# Designing a minibinder against a YkgJ family protein

The target is a YkgJ family cysteine cluster protein from Spirochaetota.

Target sequence: MRKASFPLSMKKEVLMRCFYEKGLAFTCVQGCNYCCSCEPGYVFLSQEDLEKLCAFTSMQEDQFIRTYCRLVNMGAFHMVSLLERENYDCIFLTKQGCSVYNARPRQCRTYPFWRSVMENEESWEAEKASCPGIGKGKVYSKAEIDEILRQQTGQEPIIRL

Starting binder: QERRRRKREIERKLRKAFRRFRRRLIRIKDFFDTLRRQNPDPENQAQYERAERRLLDEAVENFLERWREIQEQ

The predicted pose of the binder on its target:
Amino acid sequence: MRKASFPLSMKKEVLMRCFYEKGLAFTCVQGCNYCCSCEPGYVFLSQEDLEKLCAFTSMQEDQFIRTYCRLVNMGAFHMVSLLERENYDCIFLTKQGCSVYNARPRQCRTYPFWRSVMENEESWEAEKASCPGIGKGKVYSKAEIDEILRQQTGQEPIIRL
Amino acid sequence: QERRRRKREIERKLRKAFRRFRRRLIRIKDFFDTLRRQNPDPENQAQYERAERRLLDEAVENFLERWREIQEQ
């Protein structure tokens, strides 16, 4: 007796557990500042993030940190975050948007494709309240989304004692 | 008319403040979840748990202060 074949038409819903199998639409809406207007915002930098920002602004690392960053007290250590203005906007937010957009830290560059947002369809839909570009514009394929998620795991934040 | 406009303005500001607060909580949890995965040593885990609690508490305190400020407008 030949082995029973698993039906090729077996519903993908039963075997697929990735809600973005067919991709998700996203665009950074021109002139939007929602992600830069957080209270209080943490944009923790890796060493690579710092290097890119320093190259973009033509600054030395220590000068950049003193000017545009704060050390966030974690108890036994500190981490480096971008500064906030008095109104809790990111220090790089302007009327035209982010002034360092092309050198954005990985955290900002990979939004909204973060693990917490991508947990399930409900979390993705809920993020629309925070980002008007979700569900619009370019359709990112599953492969593109998976690559963005993979790239998030290779960078350690800067730790200072 | 002015009372209704003021009420809608306050409600809009409160919704914005809550969305920002929610995003901040998600960011903190996502950051520390990643950090703990990359650093499994138990001493590091304990340090990260304390650090996460510190930032979550600060976020709540800041949110409550902002909420009160908006309601006093």
């Amino acid at each position: 007796m030949r082995k029973a074949s698993f039906p090729l038409s077996m519903k993908k819903e039963v075997l697929m557990r990735c809600f973005y199998e067919k991709g998700l639409a996203f665009t950074c809406v021109q002139g939007c500042n929602y992600c830069c207007s957080c209270e209080p915002g943490y944009v923790f930098l890796s060493q690579e993030d710092l290097e890119k920002l320093c190259a973009f602004t033509s600054m030395q690392e220590d000068q950049f940190i003193r000017t545009y960053c704060r050390l966030v007290n974690m108890g036994a250590f500190h981490m480096v975050s971008l500064l906030e203005r008095e109104n809790y906007d990111c220090i790089f937010l302007t009327k035209q948007g982010c002034s360092v957009y092309n050198a954005r830290p990985r955290q900002c560059r990979t939004y909204p494709f973060w693990r917490s947002v991508m947990e399930n369809e409900e979390s993705w839909e809920a993020e629309k309240a925070s980002c008007p570009g979700i569900g619009k514009g370019k359709v990112y394929s599953k492969a593109e989304i998976d690559e963005i998620l993979r790239q998030q795991t290779g960078q350690e934040p800067i730790i200072r004692l | 008319q002015e009372r209704r406009r003021r009420k809608r303005e306050i409600e809009r500001k409160l919704r914005k403040a809550f969305r920002r607060f929610r995003r901040r909580l998600i960011r903190i949890k996502d950051f520390f979840d990643t950090l703990r995965r990359q650093n499994p040593d138990p001493e590091n885990q304990a340090q990260y748990e304390r650090a996460e609690r510190r930032l979550l508490d600060e976020a709540v305190e800041n949110f409550l202060e902002r909420w009160r400020e908006i309601q006093e407008q």

All structures here are computed, and every effect on binding is a judgment from a predicted interface rather than a measurement.

## Round 1: E58->M

E58, in the binder's second helix, hydrogen-bonds to target Y42. The E58->M variant is predicted to lose affinity, so the starting design remains the incumbent, the best design so far. No reliable binding pose emerges. Methionine cannot replace a carboxylate as a hydrogen-bond partner, which may explain the loss.

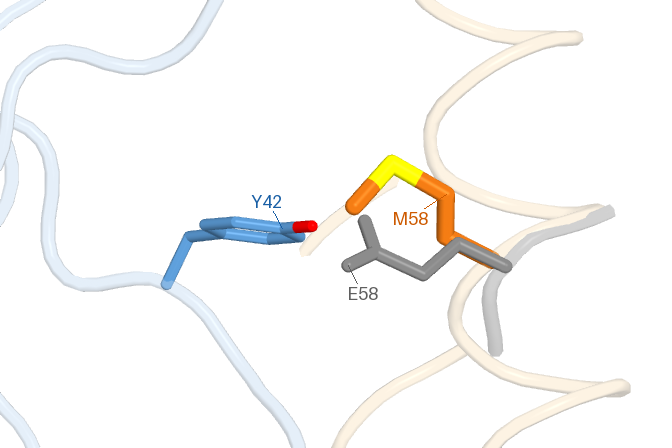
E58->M beside target Y42, with the old side chain gray, the new one orange and target residues blue. Throughout, dashed lines are the polar contacts of just the one model drawn; some don't hold up in repeat predictions, and the text doesn't count them.

## Round 2: D30->K and F32->L

In the binder's first helix, D30 hydrogen-bonds to the side chain and backbone of target S116, while F32 rests against target M74. When both substitutions enter the incumbent, predicted binding weakens, and they are discarded. The pose is uncertain. Lysine may be unwelcome near target R115, or leucine may cover M74 less well.

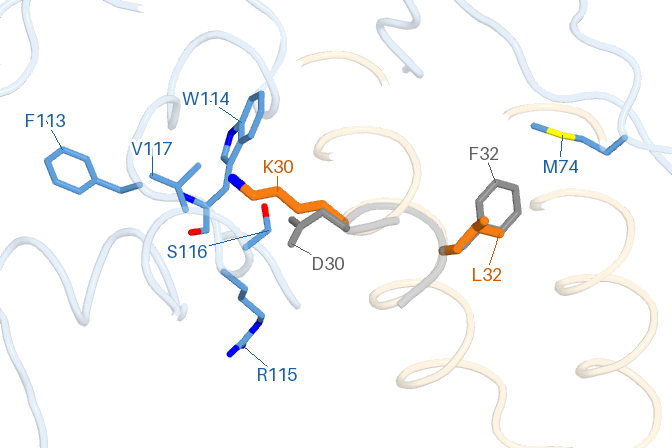
D30->K and F32->L laid onto the earlier pose, with target M74 and F113 through V117.

## Round 3: R19->L and R24->H

In the first helix, R19 has no steady partner, and R24 lies near the like-charged target R70. Bottom line on this pair: improved predicted binding, and a new incumbent.

L19 meets target A129. H24 settles against the target loop at P40, G41 and Y42, hydrogen-bonding to the P40 backbone, and binder R20 now touches target E39. Less repulsion and closer packing are plausible reasons, though neither substitution can be credited alone.

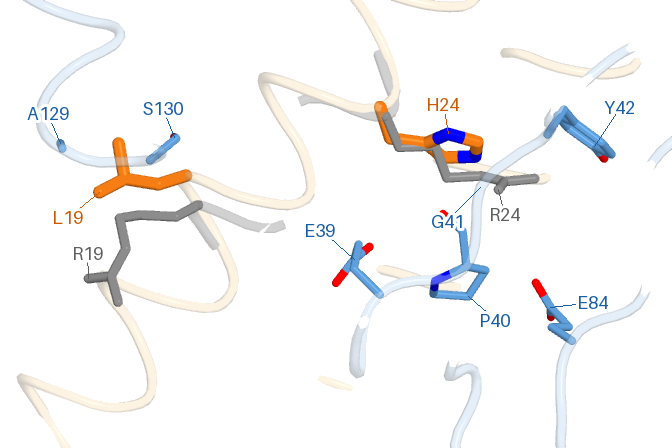
R24->H and R19->L with target E39 through Y42, E84, A129 and S130.

## Round 4: R23->V, D30->S and A51->D

Binder R23 now forms a salt bridge with target E127 and hydrogen bonds with Y111 and the S130 backbone. D30 still holds target S116, and A51, in the second helix, lies against target M74. This variant is one to drop: it is predicted to bind far worse. Its placement is unreliable. Valine forfeits arginine's polar contacts and aspartate brings charge to a nonpolar contact, so several causes are possible.

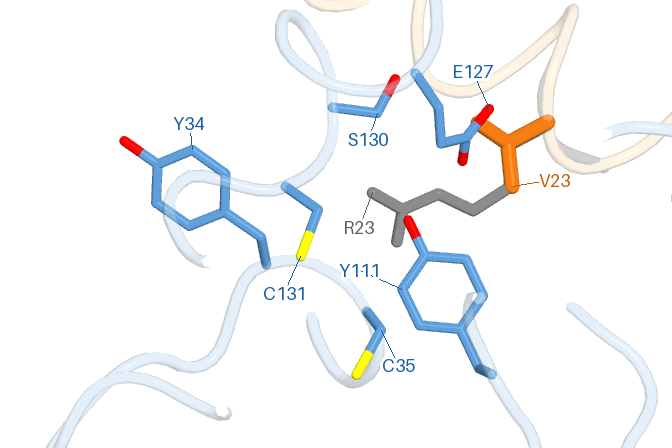
R23->V laid onto the earlier pose, near target Y34, Y111, E127 and S130.

## Round 5: A51->T and R54->I

Binder A51 touches target M74, and R54, one helical turn along, leans on both N73 and M74. With these substitutions, the modelled association seems to deteriorate sharply, and the incumbent stays. No convincing complex forms. Both new side chains branch at the beta carbon, which might crowd M74 or strain the helix.

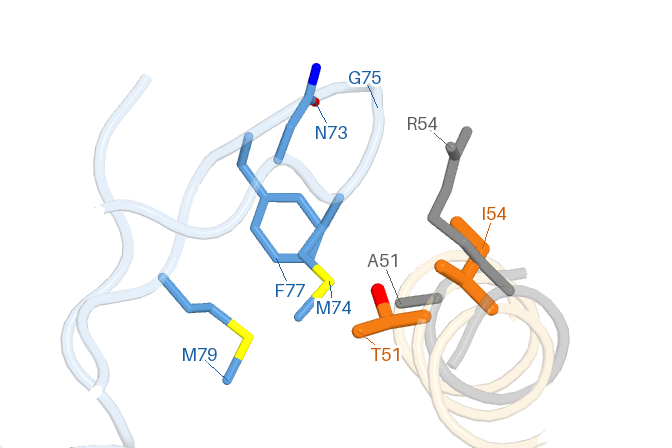
A51->T and R54->I near target N73, M74, G75, F77 and M79.

## Round 6: D30->N

This substitution turns the binder carboxylate that hydrogen-bonds to target S116 into a neutral amide. The D30->N variant is expected to gain affinity and becomes the incumbent.

N30 lies against target W114 and hydrogen-bonds to the R115 backbone. The first helix's other contacts shift too: R22 reaches target A126, I26 meets W114, and R27 bonds to the C35 backbone. Meanwhile binder R23 leaves target S130, and H24 loses its bond to P40. An amide can donate as well as accept hydrogen bonds, which probably suits this stretch of backbone.

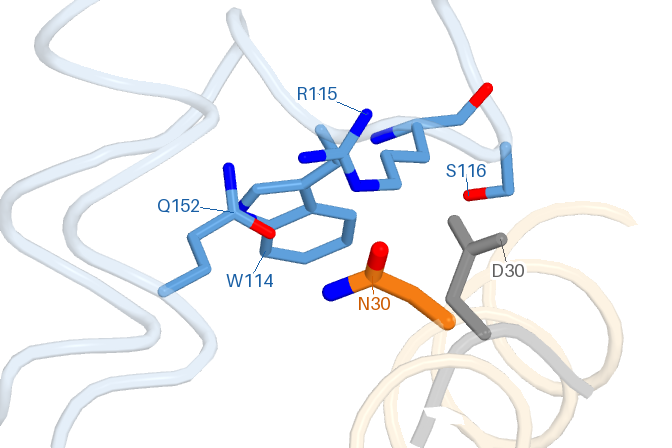
D30->N with target W114, R115, S116 and Q152.

## Round 7: R23->V, F31->L and N39->K

Binder R23 now hydrogen-bonds to the target backbone at Y34, S37, C38 and E39. F31 sits against target F44, M79 and P157, and N39, in the binder's loop, bonds to target E156. When all three are replaced, predicted binding is greatly weakened, and the set is rejected. The pose cannot be trusted. Losing the arginine's backbone network is a likely contributor, though the other changes may also cost something.

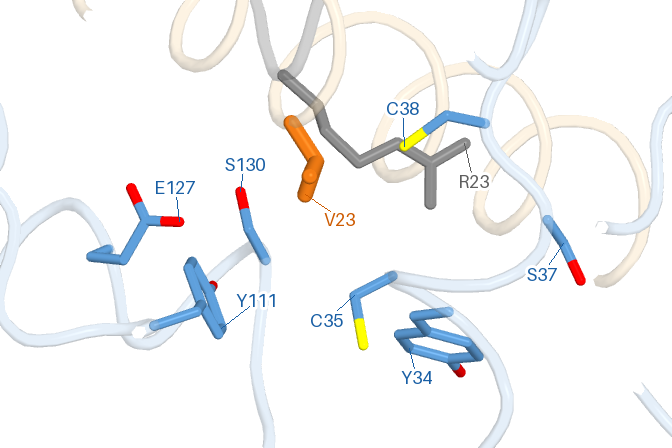
R23->V near target Y34, C35, S37, C38 and S130.

## Round 8: H24->P

Binder H24 rests against target Y42. Bottom line on H24->P: much poorer predicted binding, so histidine stays.

P24 touches target E39 and P40 instead. Binder R23 regains target S130 and E58 bonds to Y42, while binder T34 loses target T153. Proline lacks the backbone NH that a helix needs, so it may distort the helix carrying most of the interface.

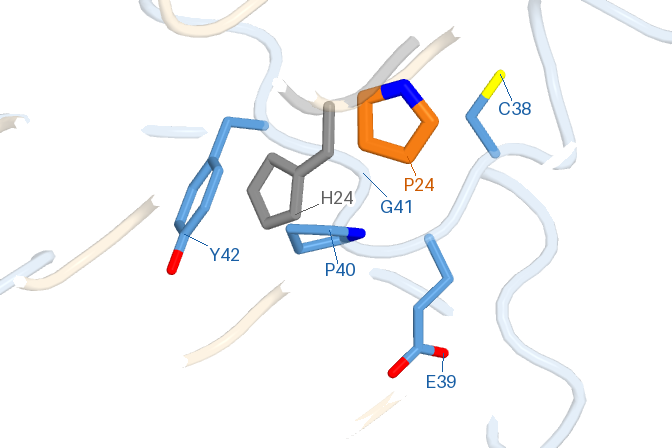
H24->P beside the target segment from C38 to Y42.

## Round 9: R20->H, L55->W and E58->K

Binder R20 touches target C38, L55 nestles against target Y42 and M74, and E58 only grazes Y42. The triple variant is a drop, with far worse computed binding. It finds no dependable pose. Tryptophan may be too large for leucine's place, but the charge reversal at 58 and the change at 20 are also suspects.

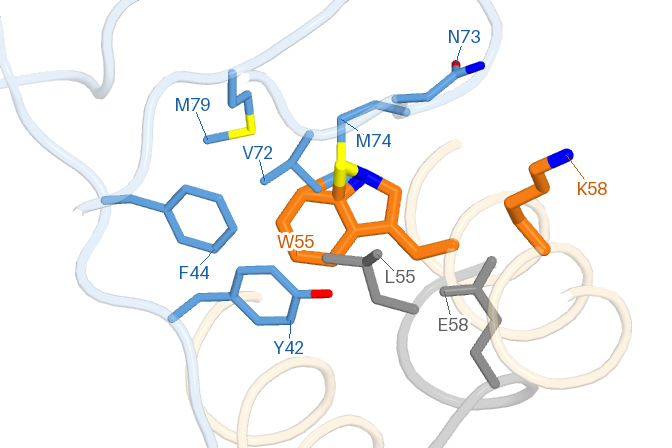
L55->W and E58->K with target Y42, F44, V72, N73, M74 and M79.

## Round 10: R54->W

Binder R54 lies along target N73 and M74 and hydrogen-bonds to the N73 backbone. With R54->W, the predicted association seems to deteriorate severely, and arginine is retained. The model cannot place this variant with confidence. A rigid ring probably cannot imitate a flexible chain that both packs and reaches a backbone carbonyl.

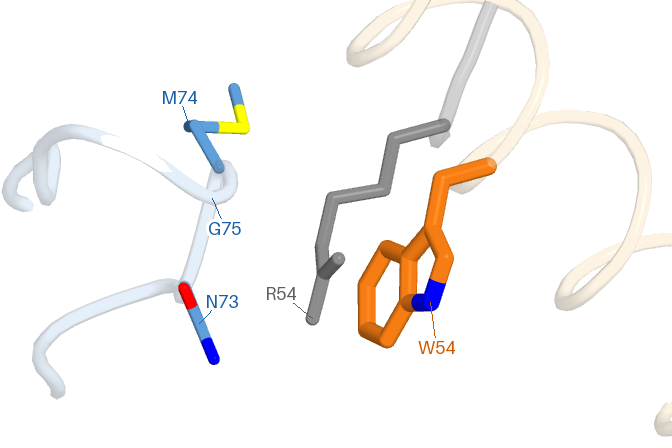
R54->W beside target N73, M74 and G75.

## Round 11: Q38->I, Y48->L and R54->G

Binder Q38, late in the first helix, contacts target T153. Y48 brushes target F77, and R54 holds N73 and M74. This variant is predicted to lose much of its affinity and is set aside. No pose is well supported. Glycine removes the side chain at 54 and tends to loosen helices, a plausible but unisolated cause.

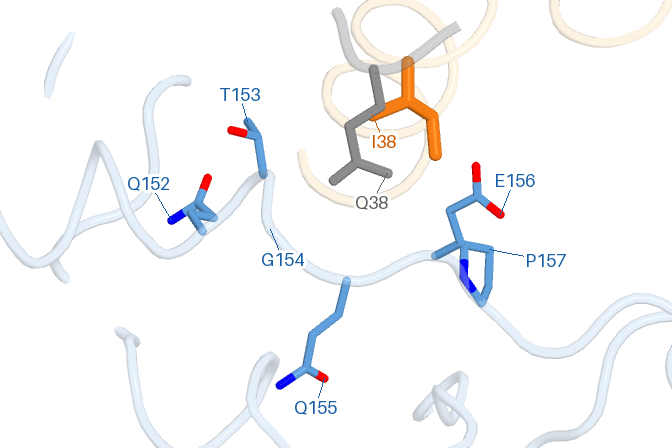
Q38->I near the target segment from Q152 to P157.

## Round 12: R23->E

Binder R23 lies against target Y34 and bonds to the backbone of the surrounding loop. When R23->E is introduced into the incumbent, computed binding is strongly weakened, so it goes no further. The complex is left unresolved. Glutamate cannot donate hydrogen bonds to backbone carbonyls and may be repelled by target E127. This lone substitution strengthens the case that losing arginine hurt in rounds 4 and 7.

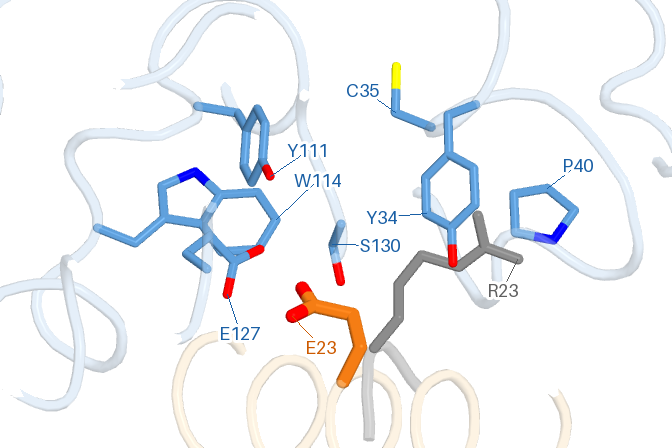
R23->E laid onto the earlier pose, near target Y34, C35, P40, E127 and S130.

## Round 13: R23->I, R37->V and L55->I

Binder R23 grips the target's Y34 loop, R37 touches target T153 and the like-charged R115, and L55 contacts target Y42 and M74. Bottom line on the trio: far poorer predicted binding, and the incumbent stands.

I23 touches target C38 and S130 without hydrogen bonding, V37 has no steady partner, and I55 keeps leucine's neighbors. New bonds from binder R22 to the target A126 backbone and from E58 to Y42 apparently fail to compensate. The lost arginine network is again a likely factor.

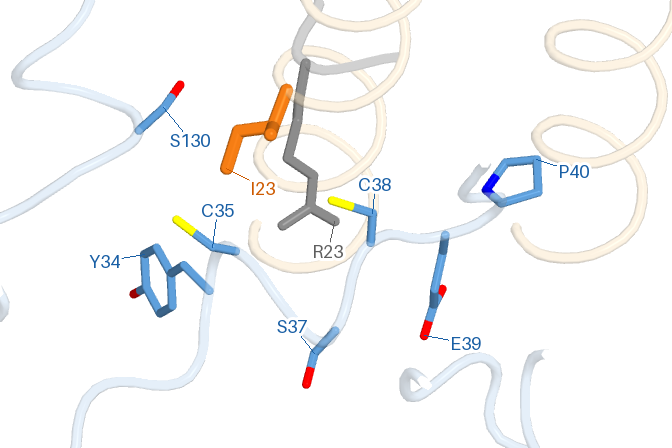
R23->I with target Y34, C35, S37 through P40, and S130.

## Round 14: F31->H, T34->N and R37->L

Along one face of the first helix, F31 contacts target F44, M79 and P157, T34 touches target T153, and R37 lies against T153 and R115. This variant is a keeper: it is predicted to bind far better and becomes the incumbent.

H31 retains F44 and M79. N34 hydrogen-bonds to target R115 and Q152, while L37 preserves the packing on R115 and T153 without a competing positive charge. Elsewhere, binder R23 meets target P40, I26 meets S116, and H24 trades Y42 for a bond to the E39 backbone. Added hydrogen bonds and relieved repulsion could both contribute, but the gain belongs to the set.

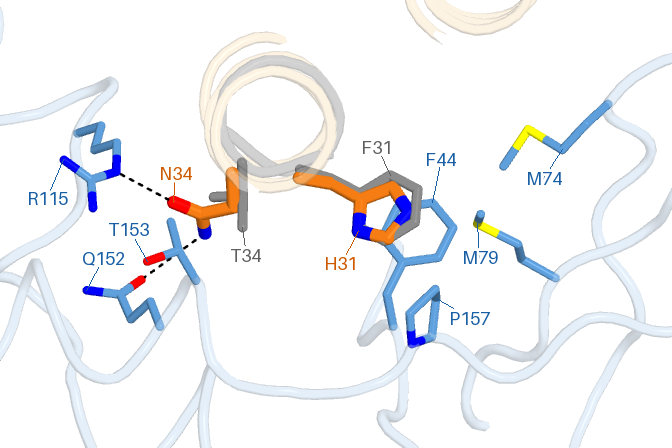
F31->H and T34->N with target F44, M79, R115, Q152, T153 and P157.

## Round 15: F21->Y

F21, in the binder's first helix, makes no lasting contact with the target. With F21->Y, the modelled association seems to hold, and the incumbent is unchanged. Y21 has no steady partner either, so its added hydroxyl presumably has nothing to offer the interface.

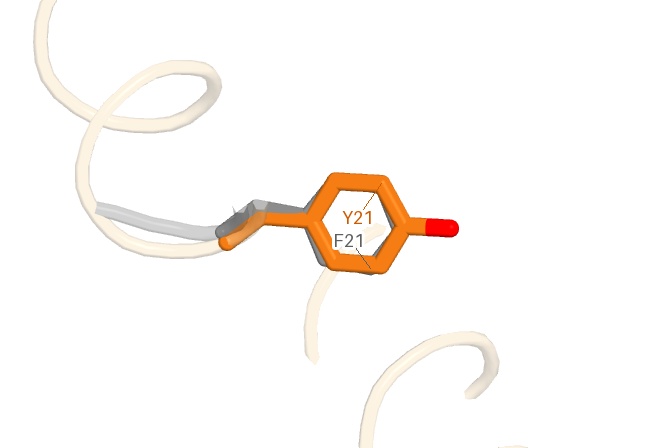
F21->Y, with no target residue close enough to be drawn.

## Round 16: A51->V

Binder A51 presents just a methyl group to target M74. The A51->V variant is expected to lose a great deal of affinity, so alanine stays.

V51 still touches M74, and binder Q47 gains a bond to that residue's backbone. However, binder H24 loses its bond to target E39, and I26 leaves S116. Extra bulk may nudge the whole binder out of position, which would also fit the results with aspartate and threonine here.

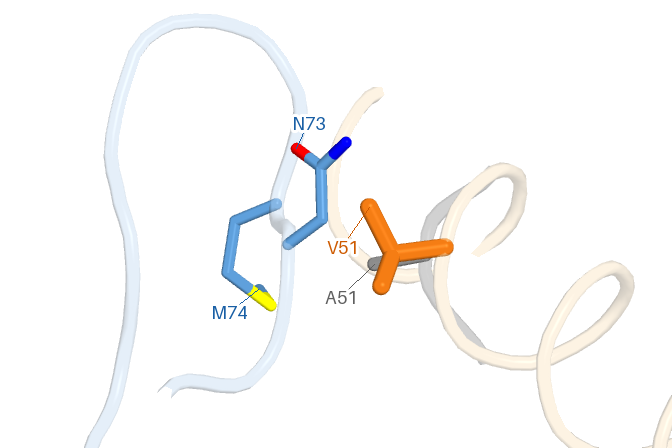
A51->V beside target N73 and M74.

## Round 17: Q38->V

Binder Q38 now hydrogen-bonds to the backbone of target Q155. When Q38->V enters the incumbent, predicted binding weakens, and glutamine is kept. V38 rests on target T153, and binder H31 picks up P157, but these nonpolar contacts seem not to repay the lost hydrogen bond.

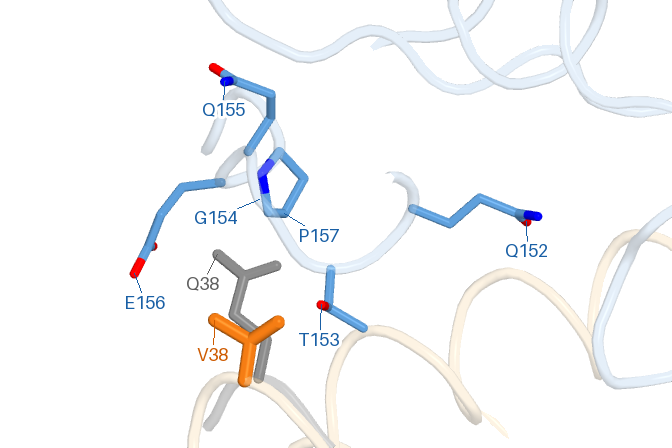
Q38->V beside target Q152 through P157.

## Round 18: Q47->A and L55->G

In the second helix, Q47 touches target F77, and L55 sits among target Y42, V72 and M74. Bottom line on this pair: much poorer predicted binding, and neither is adopted. No credible pose remains. Glycine probably empties a hydrophobic contact and weakens the helix, although the shortening at 47 may matter too.

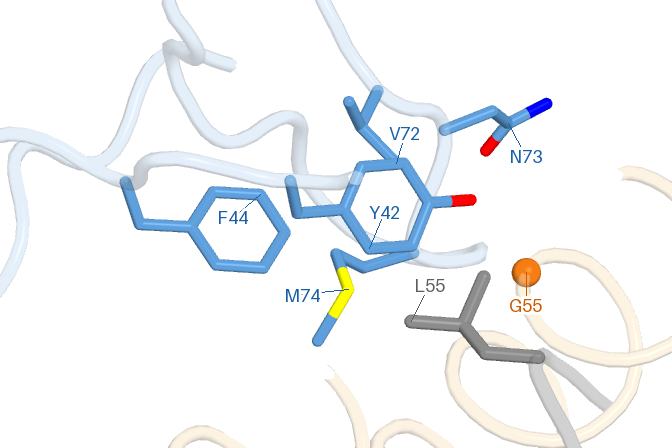
L55->G with target Y42, F44, V72, N73 and M74.

## The best design

The round 14 design is the overall best, with a confidently modelled interface and far better predicted binding than the start. It carries R19->L, R24->H, D30->N, F31->H, T34->N and R37->L.

Final binder: QERRRRKREIERKLRKAFLRFRRHLIRIKNHFDNLRLQNPDPENQAQYERAERRLLDEAVENFLERWREIQEQ

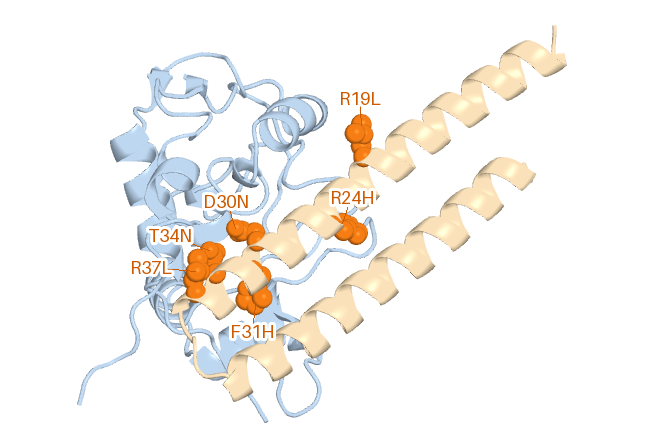
The final complex, with the target pale blue, the binder pale orange and side chains that differ from the start as orange spheres.

## What this target wants from a binder

The predictions favor a first helix that hydrogen-bonds extensively to the target's backbone. Binder R23 and R27 engage the loop from target Y34 to Y42, assisted by H24, and every variant lacking R23 fares far worse in the models. Neutral amides suit the next stretch: binder N30 by target W114 and R115, N34 by R115 and Q152, and Q38 by Q155. Uncharged L37 beside target R115 and the H31 ring against F44 and M79 also fit, though they, like N34, succeed only as part of a group.

On the second helix, the predictions favor a close fit around target M74: small alanine at 51, arginine at 54 reaching the N73 backbone, and leucine at 55 against Y42 and V72.

They disfavor proline at 24, added bulk at 51, tryptophan at 54, and nonpolar replacements for the hydrogen-bonding residues at 23 and 38. Less directly, they argue against placing binder positive charges beside target R70 and R115.